# Shaping a minibinder for a Tenacibaculum Rieske protein

The surface this binder covers is a patchwork of strands and loops on a Rieske 2Fe-2S domain-containing protein from Tenacibaculum. It mixes nonpolar and polar side chains with several glycines. The binder has 72 residues and presents two helices to it. None of these designs has been made or tested; all structures and binding effects are predictions.

Target sequence: MNAIIDLSLPEFSGLLVPGGESQNVIQGRNVFIFRTGASGYRAFDQQCPEQNCSSLMTFNGVEISCPCDDKKYNYLSGGAPLDGKGCNALLYFVTPISNNQLRISR

Starting binder: NPRHHSREMRRGARREEERDFRDLKPLLRKLQQRERELQQQQGQGARQQLQQVQYWIRLVQRLLREYRRVLA

Backbone model:
Amino acid sequence: MNAIIDLSLPEFSGLLVPGGESQNVIQGRNVFIFRTGASGYRAFDQQCPEQNCSSLMTFNGVEISCPCDDKKYNYLSGGAPLDGKGCNALLYFVTPISNNQLRISR
Amino acid sequence: NPRHHSREMRRGARREEERDFRDLKPLLRKLQQRERELQQQQGQGARQQLQQVQYWIRLVQRLLREYRRVLA
């Protein structure tokens, strides 16, 4: 993954205020993007991180959940599972490159 | 900590989290002031703007609660 996204586009309108989120397909991947501060963002792959699961995770406003095993992940903790066991959610690097553009990479 | 393999990214992430949490409080205060101003206005436009601002307040408050939980 090495993608540039334009935050001014309508598909990213969930990121207009801190506490918002967006779910997008970026270079063939399903991605959660969270606005975690005035200039802060976090991005995670939606694919469940455990290898025996092909499902996409969901977000309920507080926690990311995998439907295969009901494991929960916190978007502020770098994708670590709340029970402390197993794989982390896949975190993407988010780099600002201009006023309205982010680079999402791995 | 499983965020990245890069040492630089891990160190920067903690400072960014603390800065983001700190800066949310003034933002919330500004939104709450805007809410009070809109509550003193009448009309359909003011009601729609009020609903939007109240939604933003809920998002920022939820994010602050999550930061308090994670940083505690």

Each round compares a variant with the incumbent, the best design so far. Substitutions always refer to the binder and carry forward only when the variant becomes the incumbent.

## 1. E16Y

Q: Is E16Y enhancing, neutral or detrimental for predicted affinity?

A: Strongly detrimental. Binder Glu16, in helix 1, only grazes target Arg42, yet the tyrosine variant cannot be placed reliably. Lost charge attraction or added bulk may be responsible, but no dependable contacts are available to decide.

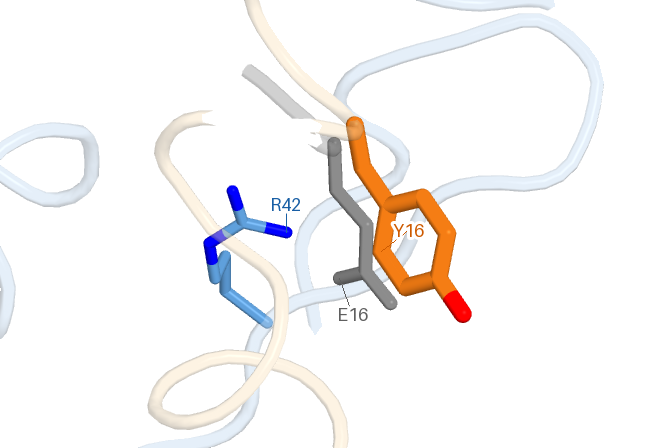
E16Y overlaid on the incumbent's pose near target Arg42, with the old side chain gray, the new one orange and the target blue. Only one of the repeated predictions is pictured each time, with dashes for its possible hydrogen bonds; the text follows the consensus of the predictions, so the two can differ.

## 2. E66Y and V70N

Q: Evaluate E66Y with V70N: better binder, worse binder or equivalent?

A: A far worse binder, as modelled. In the incumbent's helix 2, Glu66 lightly touches target Val62, Tyr75 and Leu76, and binder Val70 rests against that leucine. The variant has no trustworthy pose. Either the bulky ring or the polar asparagine could disturb this patch.

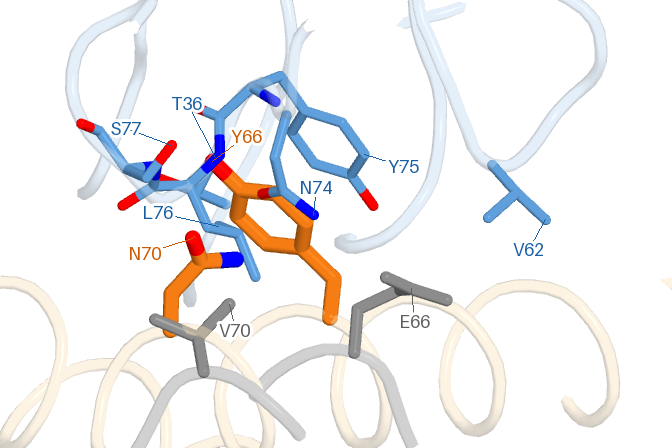
E66Y and V70N overlaid on the incumbent's pose, near target Val62, Tyr75 and Leu76.

## 3. M9Q

Q: Characterise the effect of M9Q on binding.

A: Neutral: predicted binding is about the same. Binder Met9, in helix 1, lies against target Phe93, which the similarly sized but polar glutamine only brushes. That nonpolar contact seems to contribute little.

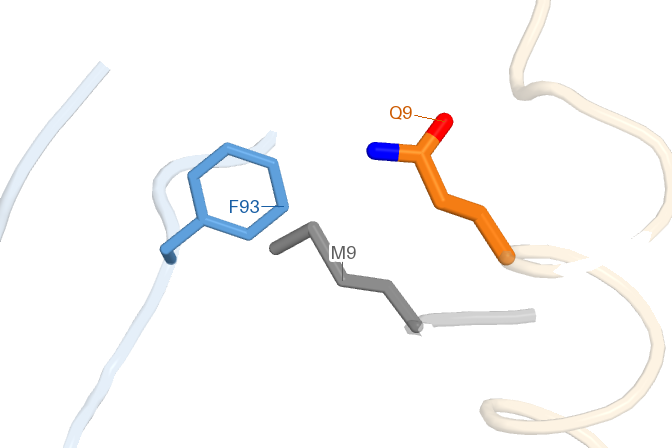
M9Q beside target Phe93.

## 4. M9V and L59K

Q: Do M9V and L59K weaken binding?

A: No, predicted binding looks unaffected. The binder's shorter Val9 loses target Phe93. In helix 2, binder Leu59 meets target Gly19, whereas lysine meets target Val17. Elsewhere, binder Asp20 gains a salt bridge to target Arg42 and binder Leu24 leaves target Pro18, so gains and losses may cancel.

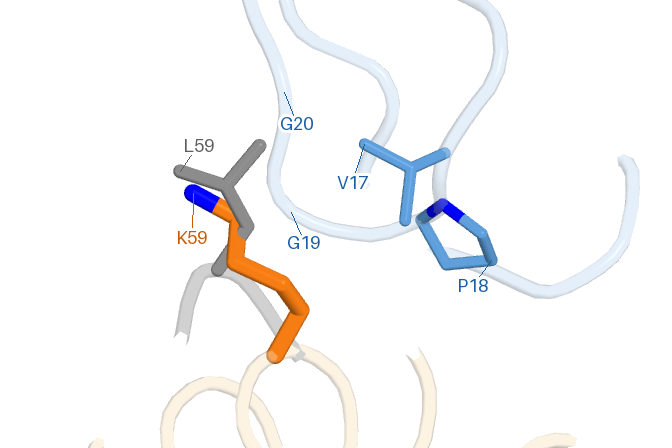
L59K near target Val17, Pro18, Gly19 and Gly20.

## 5. L24N

Q: State whether L24N is favourable or unfavourable for predicted binding.

A: Unfavourable. Binder Leu24, in helix 1, covers target Pro18; asparagine instead hydrogen-bonds to the backbone of target Thr36. Even a new salt bridge between binder Glu16 and target Arg42 does not compensate, suggesting that nonpolar bulk suits this spot better than an amide.

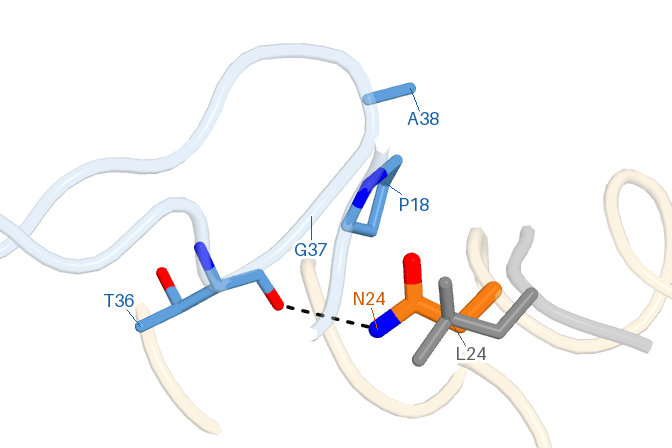
L24N near target Pro18, Thr36, Gly37 and Ala38.

## 6. A13I

Q: Classify the effect of A13I on affinity: enhancing, neutral or detrimental?

A: Enhancing, by prediction, and the variant becomes the incumbent. Binder Ala13, in helix 1, scarcely reaches target Arg42, while isoleucine settles against target Ser77 and Gly78, probably filling space the methyl group leaves empty. The binder's N-terminal loop also engages: the backbone of its Arg3 hydrogen-bonds with target Asn88, and its His5 meets target Gly78.

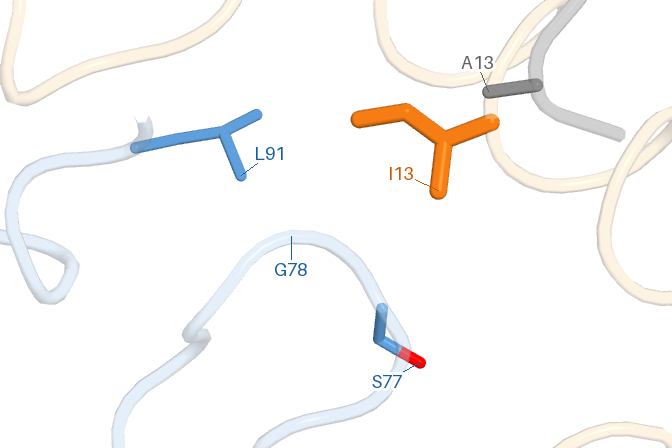
A13I near target Ser77, Gly78 and Leu91.

## 7. R62A

Q: Evaluate R62A: better binder, worse binder or equivalent?

A: Equivalent, as computed. Binder Arg62, in helix 2, touches target Gly61 and hydrogen-bonds to its backbone. Alanine makes no lasting contact, so that bond appears dispensable, perhaps because water can replace it.

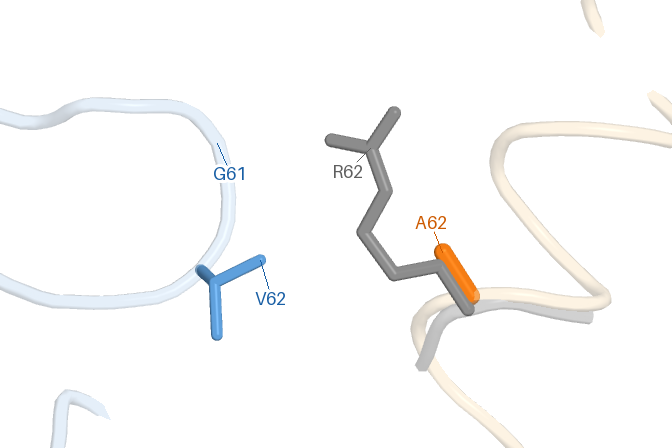
R62A near target Gly61 and Val62.

## 8. I13R

Q: Characterise the effect of I13R on binding.

A: Unfavourable: predicted binding suffers. Binder residue 13 leaves target Ser77 and Gly78 and lies against target Arg42, where the two positive charges probably repel. Binder Arg3 also loses its hold on target Cys87 and Asn88.

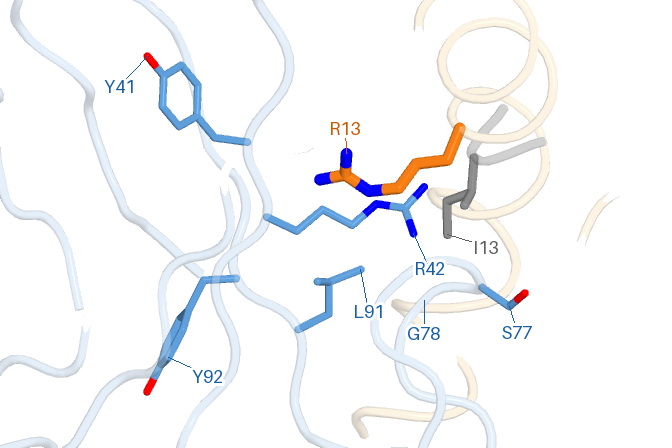
I13R near target Arg42, Ser77, Gly78 and Leu91.

## 9. H4M

Q: Does H4M weaken binding?

A: No, modelled binding looks unaffected. Histidine and methionine at this binder loop position both merely skim target Gly86, Cys87 and Asn88, which probably leaves their chemistry little to influence.

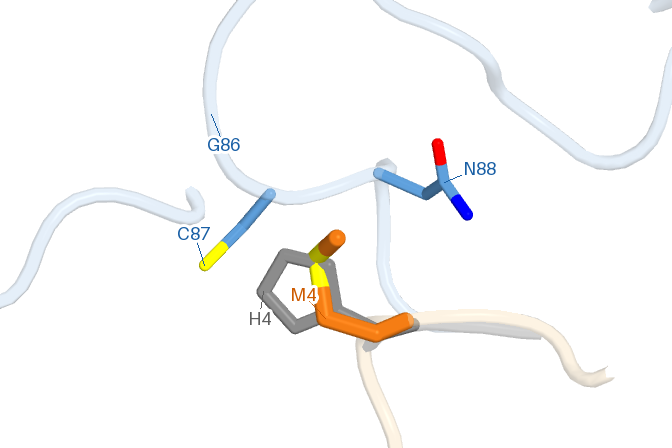
H4M beside target Gly86, Cys87 and Asn88.

## 10. R3Y

Q: State whether R3Y is favourable or unfavourable for predicted binding.

A: Favourable, so R3Y joins A13I in the incumbent. In the binder's loop, Arg3 contacts target Pro49 and Cys87 and hydrogen-bonds to the proline's backbone. Tyrosine gives up that bond, keeps both contacts and the backbone bonds to target Asn88, and adds target Leu90. Its ring plausibly fits this nonpolar cluster better. Farther away, binder Glu66 now rests on target Tyr75.

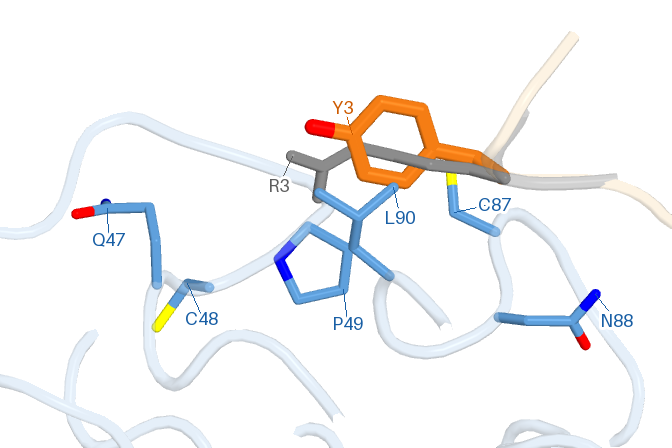
R3Y near target Pro49, Cys87, Asn88 and Leu90.

## 11. P2R and R62Y

Q: Are P2R and R62Y together enhancing, neutral or detrimental for predicted affinity?

A: Neutral. In the binder's loop, Arg2 keeps proline's contact with target Leu90, and its backbone hydrogen-bonds to target Arg106. Binder Tyr62 loses arginine's bond to target Gly61 and only skims the surface. Other hydrogen bonds come and go, with no evident net benefit.

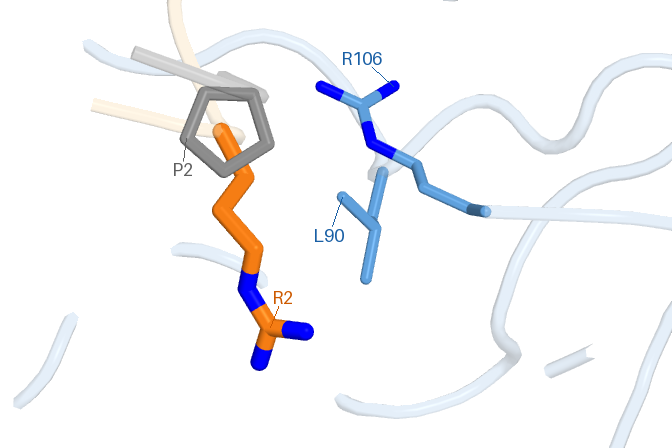
P2R near target Leu90 and Arg106.

## 12. Y67R

Q: Evaluate Y67R: better binder, worse binder or equivalent?

A: A much worse binder, by prediction. Binder Tyr67, in helix 2, contacts target Thr36 and Leu76 and hydrogen-bonds to the threonine's backbone. Arginine retains only the leucine contact, and binder Glu66 leaves target Tyr75. A flexible, charged chain apparently cannot replace a rigid ring that both packs and positions a hydroxyl.

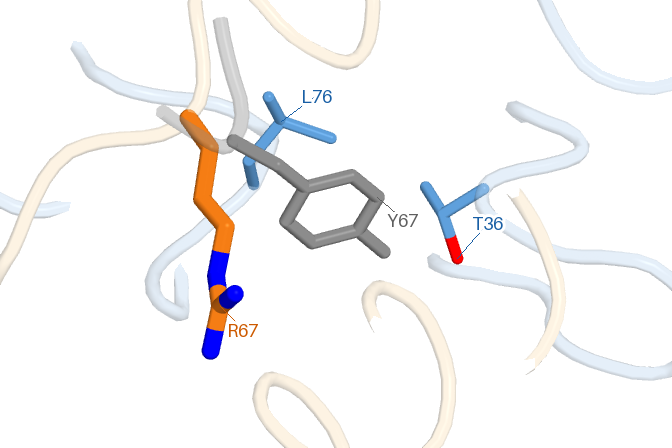
Y67R near target Thr36 and Leu76.

## 13. Y3L and R10Q

Q: Characterise the joint effect of Y3L and R10Q on binding.

A: Neutral: computed binding is essentially unaltered. Binder Leu3 loses target Pro49 but keeps target Cys87, Leu90 and the backbone bonds to Asn88. Binder position 10, in helix 1, makes no stable contact as either residue. Leucine therefore seems an adequate stand-in, though the incumbent keeps tyrosine.

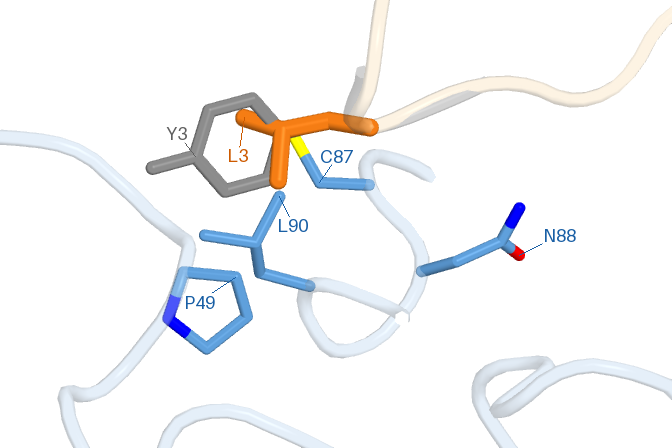
Y3L near target Pro49, Cys87, Asn88 and Leu90.

## 14. I13T

Q: Does I13T weaken binding?

A: Yes, it is predicted to. Smaller and more polar, threonine loses isoleucine's contact with target Ser77 and only brushes target Leu91. Binder His5 leaves target Gly78, and binder Tyr3 and Glu17 lose hydrogen bonding, suggesting that isoleucine also steadies other parts of the interface.

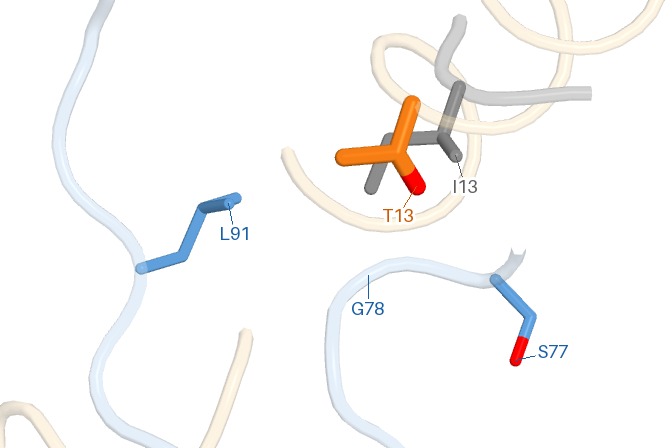
I13T near target Ser77, Gly78 and Leu91.

## 15. Y3V

Q: State whether Y3V is favourable or unfavourable for modelled binding.

A: Unfavourable. Valine keeps target Leu90 and the backbone pairing with target Asn88, but loses the other bonding to that asparagine and the contacts with target Pro49 and Cys87. Binder Pro2 also leaves target Leu90. Since leucine appears tolerated, valine is probably too short.

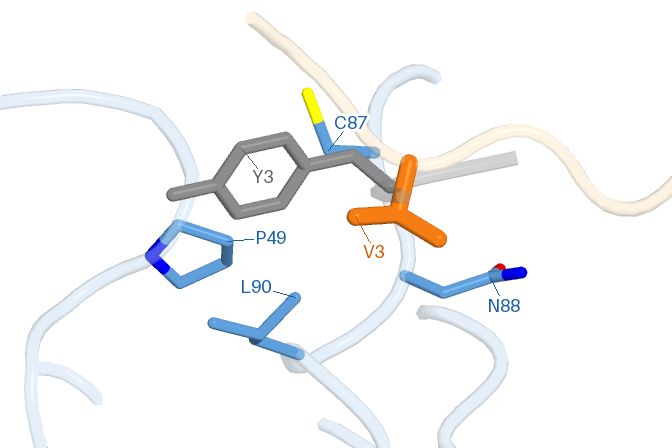
Y3V near target Pro49, Cys87, Asn88 and Leu90.

## 16. E17N and E66G

Q: Classify the effect of E17N with E66G on predicted affinity: enhancing, neutral or detrimental?

A: Enhancing, and both enter the incumbent. In helix 1, binder Glu17 hydrogen-bonds to the backbone of target Ser77; asparagine instead bonds to target Arg42 and the backbone of target Leu76, as befits an amide that both accepts and donates. Binder Gly66 gives up glutamate's contact with target Tyr75. Target Leu76 gains binder Leu63 and loses binder Val70. The new bonds may explain the improvement, but neither substitution is tested alone.

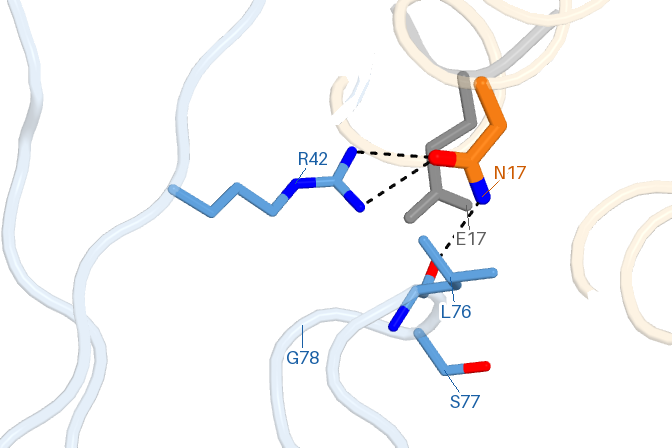
E17N near target Arg42, Leu76, Ser77 and Gly78.

## 17. E16D

Q: Evaluate E16D: better binder, worse binder or equivalent?

A: Equivalent, as predicted. Binder Glu16 now forms a salt bridge with target Arg42, which the shorter aspartate hardly reaches. The bridge itself seems unnecessary, although a nearby negative charge may still help.

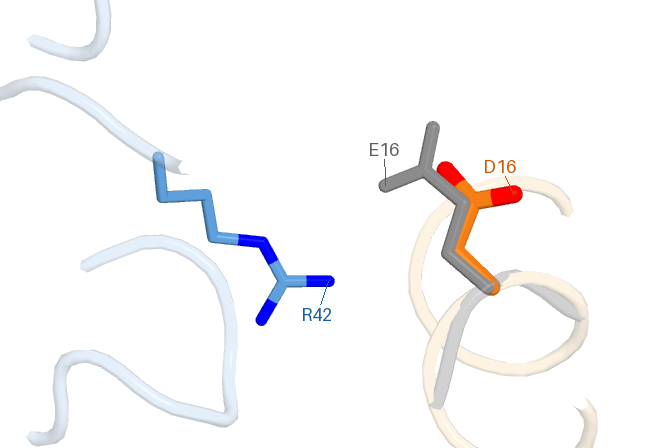
E16D beside target Arg42.

## The best design

The top-ranked variant comes from round 16 and carries R3Y, A13I, E17N and E66G. It is predicted to bind far better than the start, with a confidently modelled interface.

Final binder: NPYHHSREMRRGIRRENERDFRDLKPLLRKLQQRERELQQQQGQGARQQLQQVQYWIRLVQRLLRGYRRVLA

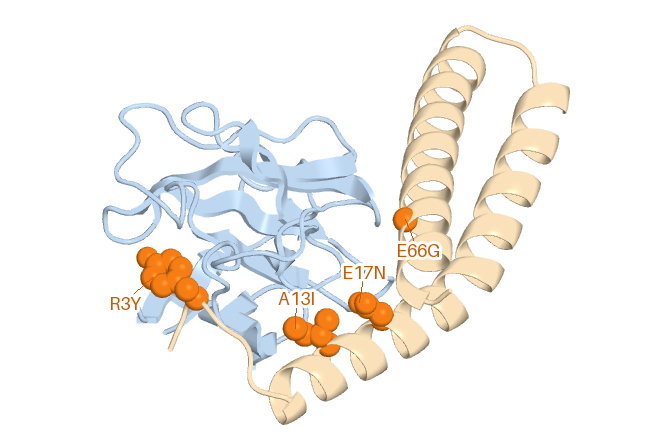
The final complex, with the target pale blue, the binder pale orange and side chains that differ from the start as orange spheres.

## What this target wants

The predictions favour tyrosine at binder position 67, spanning target Thr36 and Leu76; isoleucine at 13, against target Ser77; and leucine at 24, over target Pro18. At binder position 3 they favour a large, mostly nonpolar residue, tyrosine or probably leucine, that reaches target Cys87 and Leu90 while its backbone pairs with target Asn88. Binder Asn17 and Gly66 are favoured as a pair. Binder positions 2, 4, 9, 10, 59 and 62 tolerate the substitutions tried.

On the binder, the predictions advise against arginine at 13 or 67, small or polar residues at 13, asparagine at 24, valine at 3, and Tyr66 combined with Asn70. At binder position 16, beside target Arg42, they favour an acidic side chain over tyrosine.